User: The target is a DUF4259 domain-containing protein from Chitinophagaceae.

Target sequence: MGSWGFTNFDNDTAQDFVAEVEEGGIDRIVSAIEVIKSIDEDAYLDSDLCAEALAAIEYIATAKGHMAEDFPEDAEDWVNAHKAQLQIIRGIVVKCQQAIDRIKNNSELKDLWEETEDFENWKKVLDDLNTRIS

Starting minibinder: SKEEEEKRKIIVNELFALRRVIKPLFKEPLEASGGSKEFQEKYRDFSLEFIRKWRDLLYEDPSPGKLEKSKEEAKEEVKKFLQ

Model: All structures and binding effects described here come from computation rather than measurement.

User: The first trial combines F16I, K23N and R44I. Binder Phe16 rests on target Met1, Ser3, Leu112 and Trp113, Lys23 pairs with an acidic cluster, and Arg44 lies against target Tyr44. What happens?

Model: The variant underperforms badly in silico, so the start remains the reference. It cannot be placed reliably on the target, and no single change can be blamed.

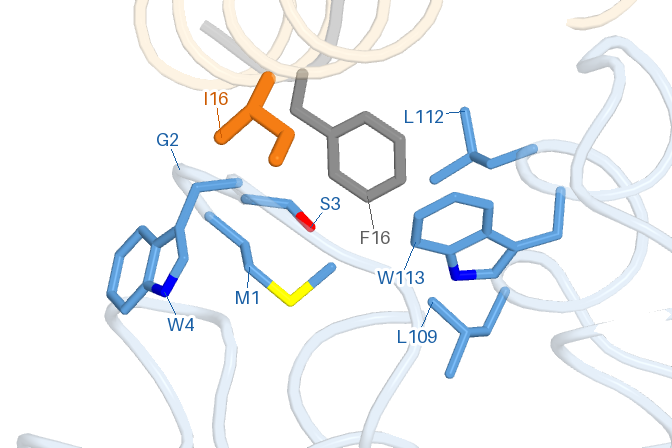
F16I overlaid on the earlier pose near target Met1, Leu112 and Trp113, with the old side chain gray, the new one orange and target residues blue. Here and below, any dashes link polar atoms that lie close in one sampled model; the text goes by what most predictions agree on, which may be fewer bonds.

User: What about N13R, in helix 1? Binder Asn13 only grazes target Ser3.

Model: This is predicted to improve binding greatly and becomes the reference. Arg13 brushes target Ser3 and Trp4, while binder Arg20 gains contact with target Gly2. Such light contacts hardly explain the gain, though extra positive charge may suit this acidic target.

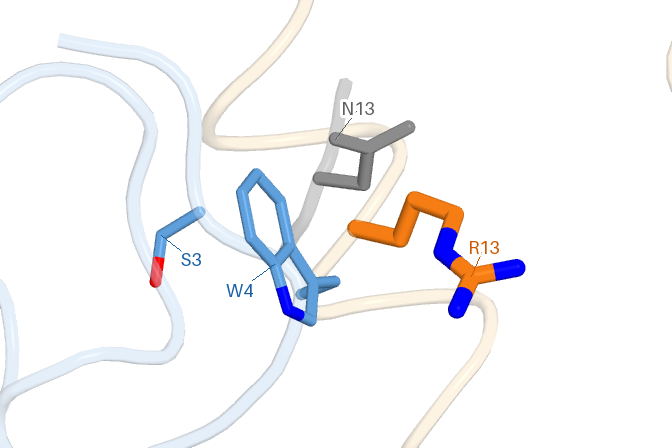
N13R beside target Ser3 and Trp4.

User: Next come F16T, Q40G and Y43R. Binder Phe16 covers the patch around target Trp113. In helix 2, Gln40 hydrogen-bonds to the target's Tyr44 backbone, and Tyr43 touches target Tyr44 and Glu108.

Model: The variant is expected to be a far weaker binder. No dependable pose emerges. Losing aromatic packing could be responsible, but the changes are not separated.

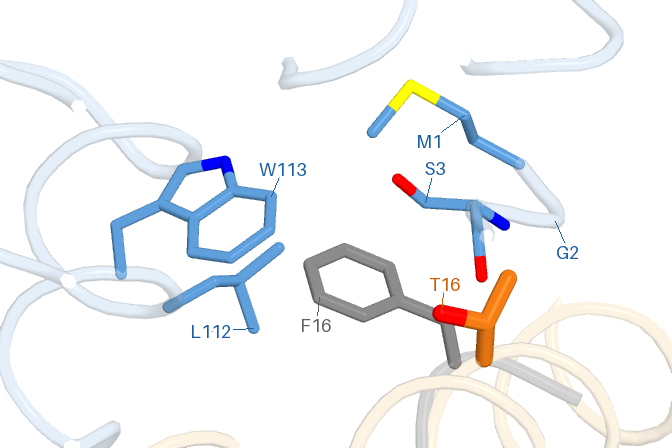
F16T superimposed on the earlier pose, near target Met1, Leu112 and Trp113.

User: And R55K? Binder Arg55, in helix 2, forms a salt bridge and a backbone hydrogen bond with target Glu115.

Model: Predicted binding is about the same, and Arg55 stays. Lysine keeps the hydrogen bond without the salt bridge, suggesting that this bridge adds little.

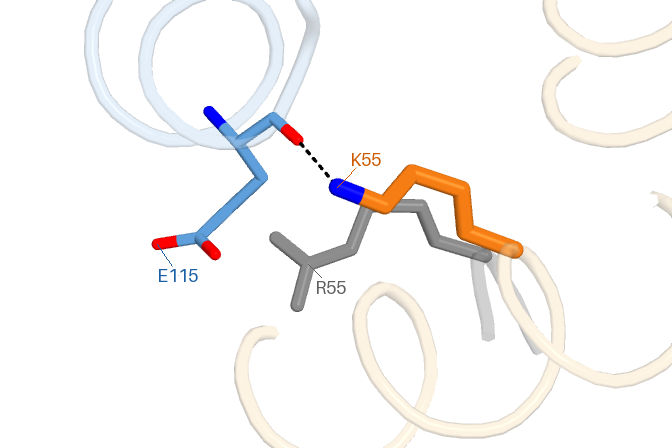
R55K next to target Glu115.

User: Binder Arg19, in helix 1, forms a salt bridge with target Glu108 and leans on target Leu112. How does R19H fare?

Model: It outperforms the reference in silico and is carried forward. His19 hydrogen-bonds to Glu108 and still meets Leu112, although binder Arg20 and Ile51 lose contact with target Gly2 and Leu112, respectively. A compact polar ring may fit here better than a long charged chain.

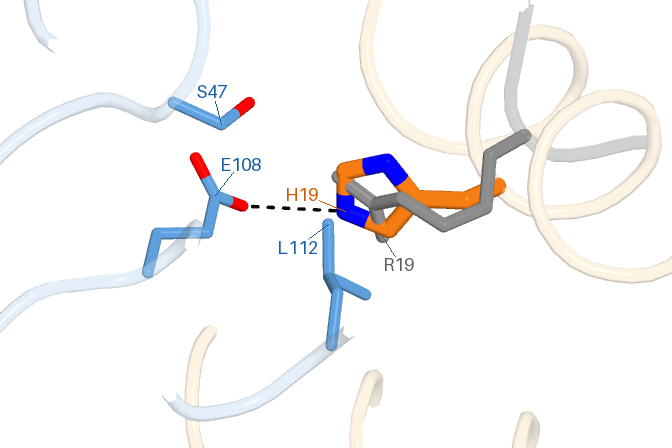
R19H with target Ser47, Glu108 and Leu112.

User: What of R8M, F16L and R52M together? Binder Arg8 pairs with target Asp118 and binder Arg52 with target Glu115, while Phe16 occupies its hydrophobic patch.

Model: They are predicted to impair binding severely, leaving no trustworthy pose. Removing both salt bridges and an aromatic ring is a plausible cause, with each change's share unknown.

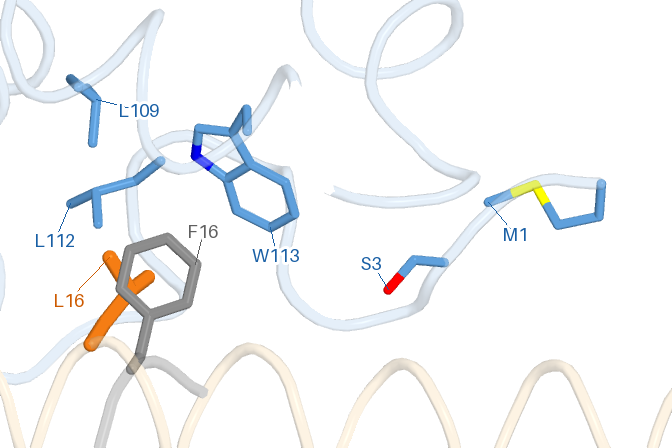
F16L among target Met1, Ser3, Leu109, Leu112 and Trp113.

User: How about V12Q? Binder Val12, in helix 1, sits against target Trp113 and Thr116.

Model: A weaker binder is expected. Gln12 touches the same residues, and binder Ile51 regains target Leu112, so the cost probably comes from putting a polar amide where a small hydrophobic group fits.

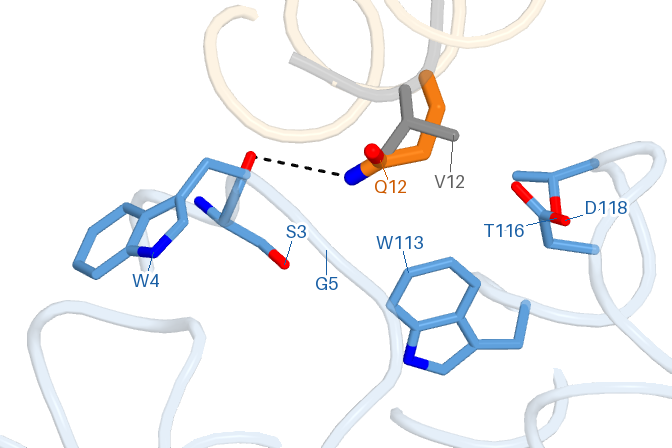
V12Q near target Trp113 and Thr116.

User: Consider K37A, R44E and R55L, all in helix 2. The old residues form salt bridges: Lys37 to target Asp40 and Asp42, Arg44 to target Asp111, and Arg55 to target Glu115.

Model: In silico, this set underperforms by a wide margin. Ala37 loses steady contact, Glu44 and Leu55 merely rest on target Tyr44 and Glu115, and binder Gln40 loses its hydrogen bond. Stripping positive charge opposite an acidic surface probably hurts.

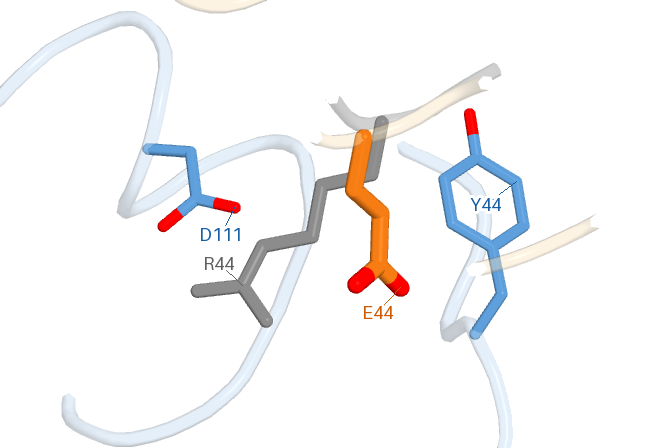
R44E beside target Tyr44 and Asp111.

User: What does K7L do? Binder Lys7, in helix 1, has no consistent target contact.

Model: It leaves predicted binding essentially unchanged and is not kept. Leu7 makes no lasting contact either, and binder Arg13 slips off target Trp4 at no apparent cost.

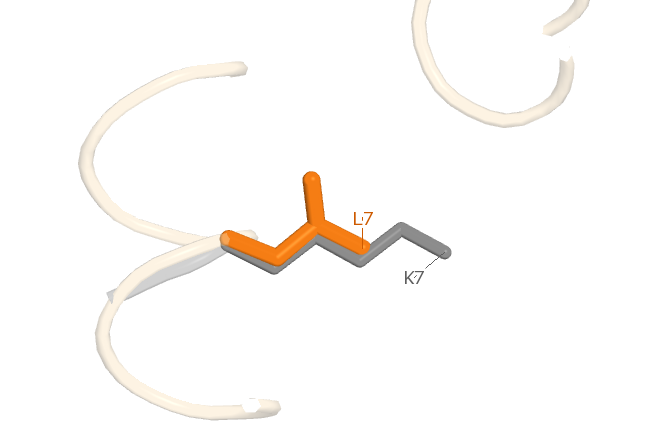
K7L, with no target residue near enough to draw.

User: Now R20M, K23Y and R44Y. Binder Arg20 contacts target Met1 and Asp12, Lys23 engages the acidic cluster, and Arg44 meets target Tyr44 and Asp111.

Model: This is expected to be a much weaker binder. The pose shifts, with Met20 on target Thr116, Tyr23 skimming target Trp4, Phe6 and Asp118, and binder Tyr44 on target Trp4 and Asp10. The lost salt bridges may have helped set the original orientation.

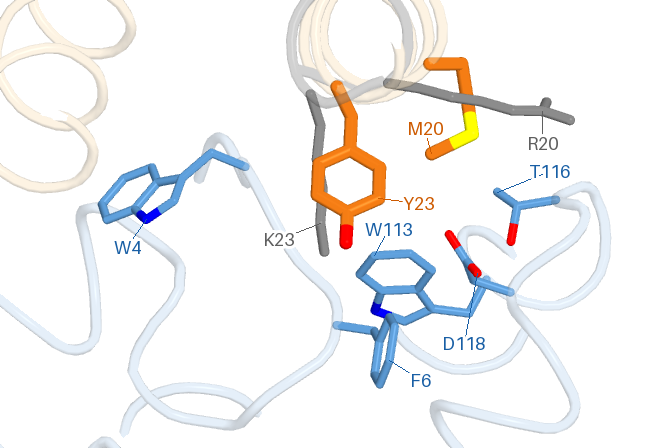
K23Y and R20M near target Trp4, Phe6, Thr116 and Asp118, with the old binder overlaid on the new pose.

User: And Y43W? Binder Tyr43 lies against target Tyr44 and Glu108, hydrogen-bonding to the latter.

Model: The change is predicted to impair binding. Trp43 scarcely reaches target Tyr44 and loses the hydrogen bond, although binder His19 gains packing against Glu108. Tyrosine's size and hydroxyl seem better matched to this spot.

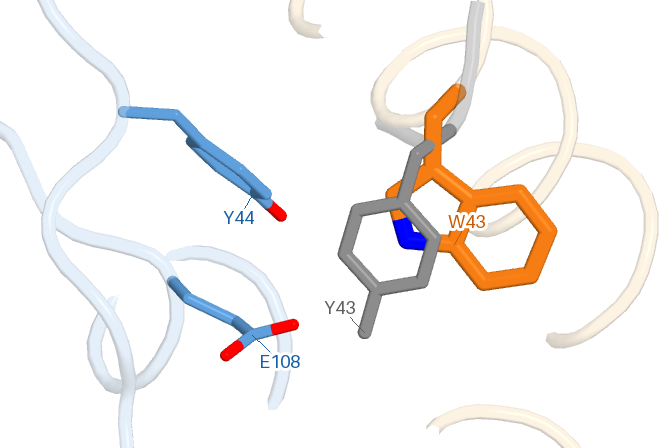
Y43W with target Tyr44 and Glu108.

User: Another trial joins A32K, Y59K and S70G, in helices 1, 2 and 3. Of the old residues, only Tyr59 has a steady contact, a hydrogen bond to target Glu117.

Model: The combination outperforms the reference in silico, and all three changes are kept. Lys59 forms a salt bridge with Glu117, and binder His19 settles against target Glu108. The new charge pair is a plausible reason, but no variant isolates it.

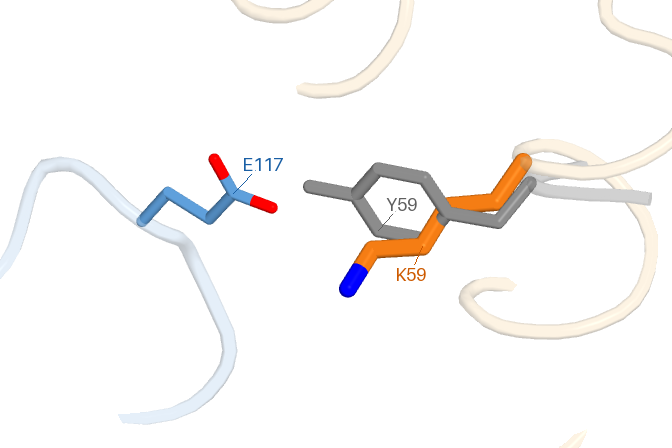
Y59K beside target Glu117.

User: In this reference, binder Arg44 simply leans on target Tyr44. What follows from R44W?

Model: A far weaker binder is expected. Trp44 spreads across target Tyr44, Glu108, Asp111 and Leu112 and hydrogen-bonds to Asp111, while binder His19 loses its packing on Glu108. The added contacts do not explain the result; lost charge or crowding might.

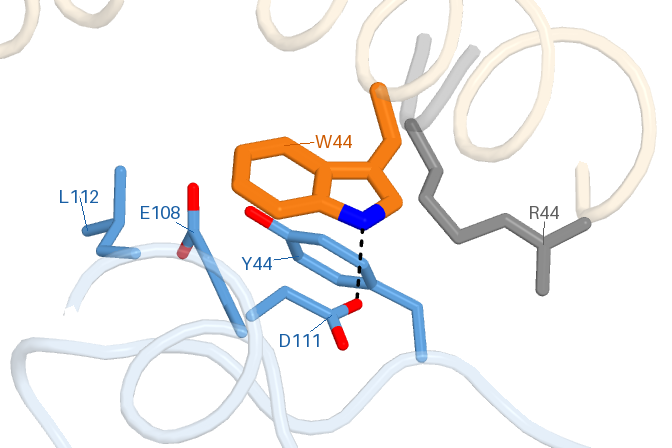
R44W among target Tyr44, Glu108, Asp111 and Leu112.

User: What about H19K? Binder His19 touches target Leu112 and hydrogen-bonds to target Glu108.

Model: It underperforms heavily in silico. Lys19 keeps the Leu112 contact and forms a salt bridge with Glu108, as arginine did. Both long cations trail histidine, suggesting that shape matters more than charge here.

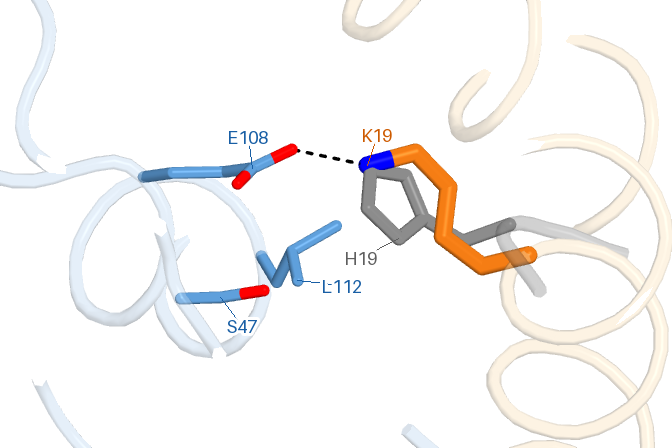
H19K near target Ser47, Glu108 and Leu112.

User: And F16Y on its own? Binder Phe16 still nestles against target Met1, Ser3, Leu112 and Trp113.

Model: Adding the hydroxyl is predicted to impair binding. Tyr16 keeps those contacts and hydrogen-bonds to Trp113. Binder Arg44 gains a salt bridge to target Asp111, while binder His19 loses some packing. This largely hydrophobic site may accommodate a polar group poorly.

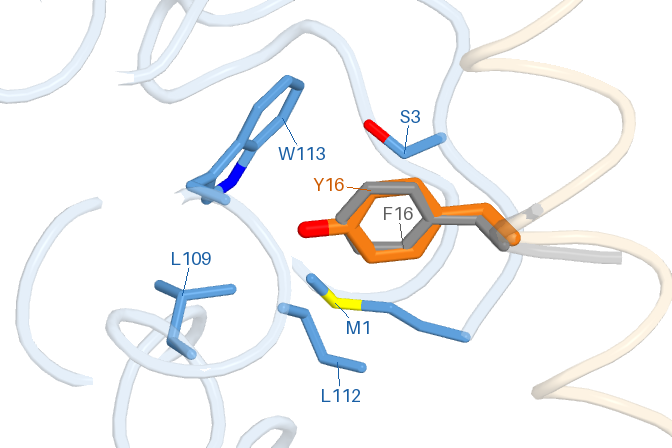
F16Y against target Met1, Ser3, Leu112 and Trp113.

User: Binder Lys23, in helix 1, bridges to target Asp46, Asp48 and Glu108 and hydrogen-bonds to target Ser47. How does K23R compare?

Model: It is expected to be a much weaker binder. Arg23 retains the salt bridges but loses the Ser47 bond, and binder His19 no longer packs against Glu108. Lysine's small charged tip probably fits this cluster better than arginine's broad one.

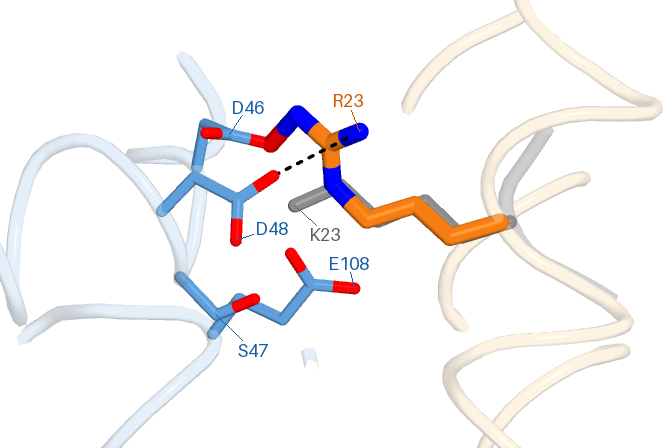
K23R with target Asp46, Ser47, Asp48 and Glu108.

User: What happens with L48H? Binder Leu48, in helix 2, rests on target Asp111.

Model: The change is predicted to impair binding sharply. His48 keeps that contact and adds a hydrogen bond to Asp111, and binder Ile51 reaches target Leu112. These contacts leave the loss unexplained, though partly burying a polar ring could be costly.

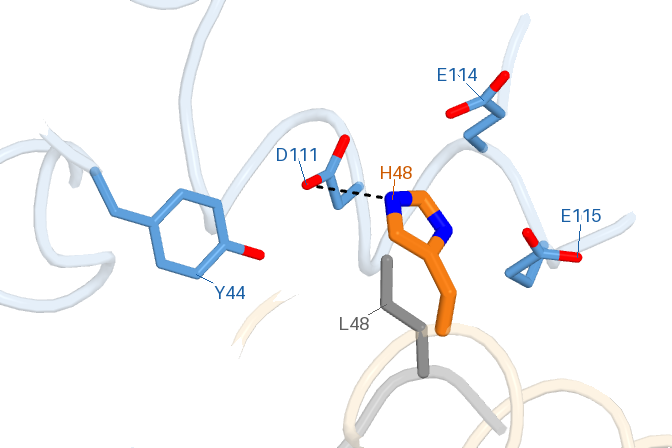
L48H near target Tyr44, Asp111, Glu114 and Glu115.

User: And R44A, where binder Arg44 lies against target Tyr44?

Model: It greatly underperforms the reference in silico. Ala44 still touches Tyr44, but binder His19 loses packing on target Glu108, and binder Arg55 loses its hydrogen bond to target Glu115. Since small and large neutral replacements both fare poorly, arginine's charge near target Asp111 may matter, although that salt bridge appears in only some models.

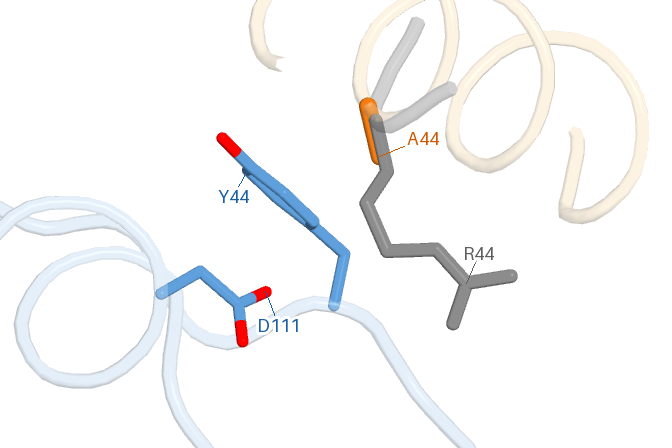
R44A next to target Tyr44 and Asp111.

User: Which design is best overall?

Model: The one carrying N13R, R19H, A32K, Y59K and S70G. It is expected to be a far stronger binder than the start, and its interface is modelled with confidence.

Final sequence: SKEEEEKRKIIVRELFALHRVIKPLFKEPLEKSGGSKEFQEKYRDFSLEFIRKWRDLLKEDPSPGKLEKGKEEAKEEVKKFLQ

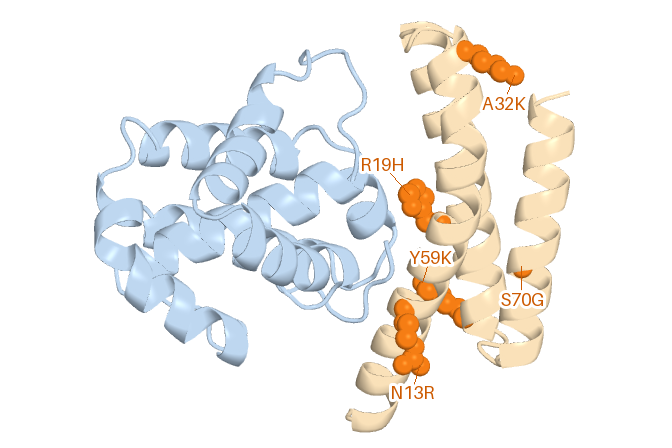
The final complex, with the target pale blue, the binder pale orange and side chains that differ from the start as orange spheres.

User: What does this target want from a binder?

Model: The predictions favor a hydrophobic center surrounded by positive charge. On binder helix 1, that means small, nonpolar Val12 and aromatic Phe16 against target Trp113, compact His19 at target Glu108, and Lys23 in the cluster around target Asp46. Arginine at position 13 is strongly favored despite its light contacts.

On helix 2, they favor Tyr43 bonding to target Glu108, with Arg44 and nonpolar Leu48 near target Tyr44 and Asp111. Binder Lys37, Arg52 and Lys59 also meet acidic partners, though their support comes only from combined changes. Position 55 accepts lysine or arginine.

They disfavor polar groups at binder positions 12, 16 and 48, tryptophan at 43, long cations at 19, loss of arginine at 44, and even the conservative swap to arginine at 23. An extra hydrogen bond or salt bridge does not by itself improve predicted binding.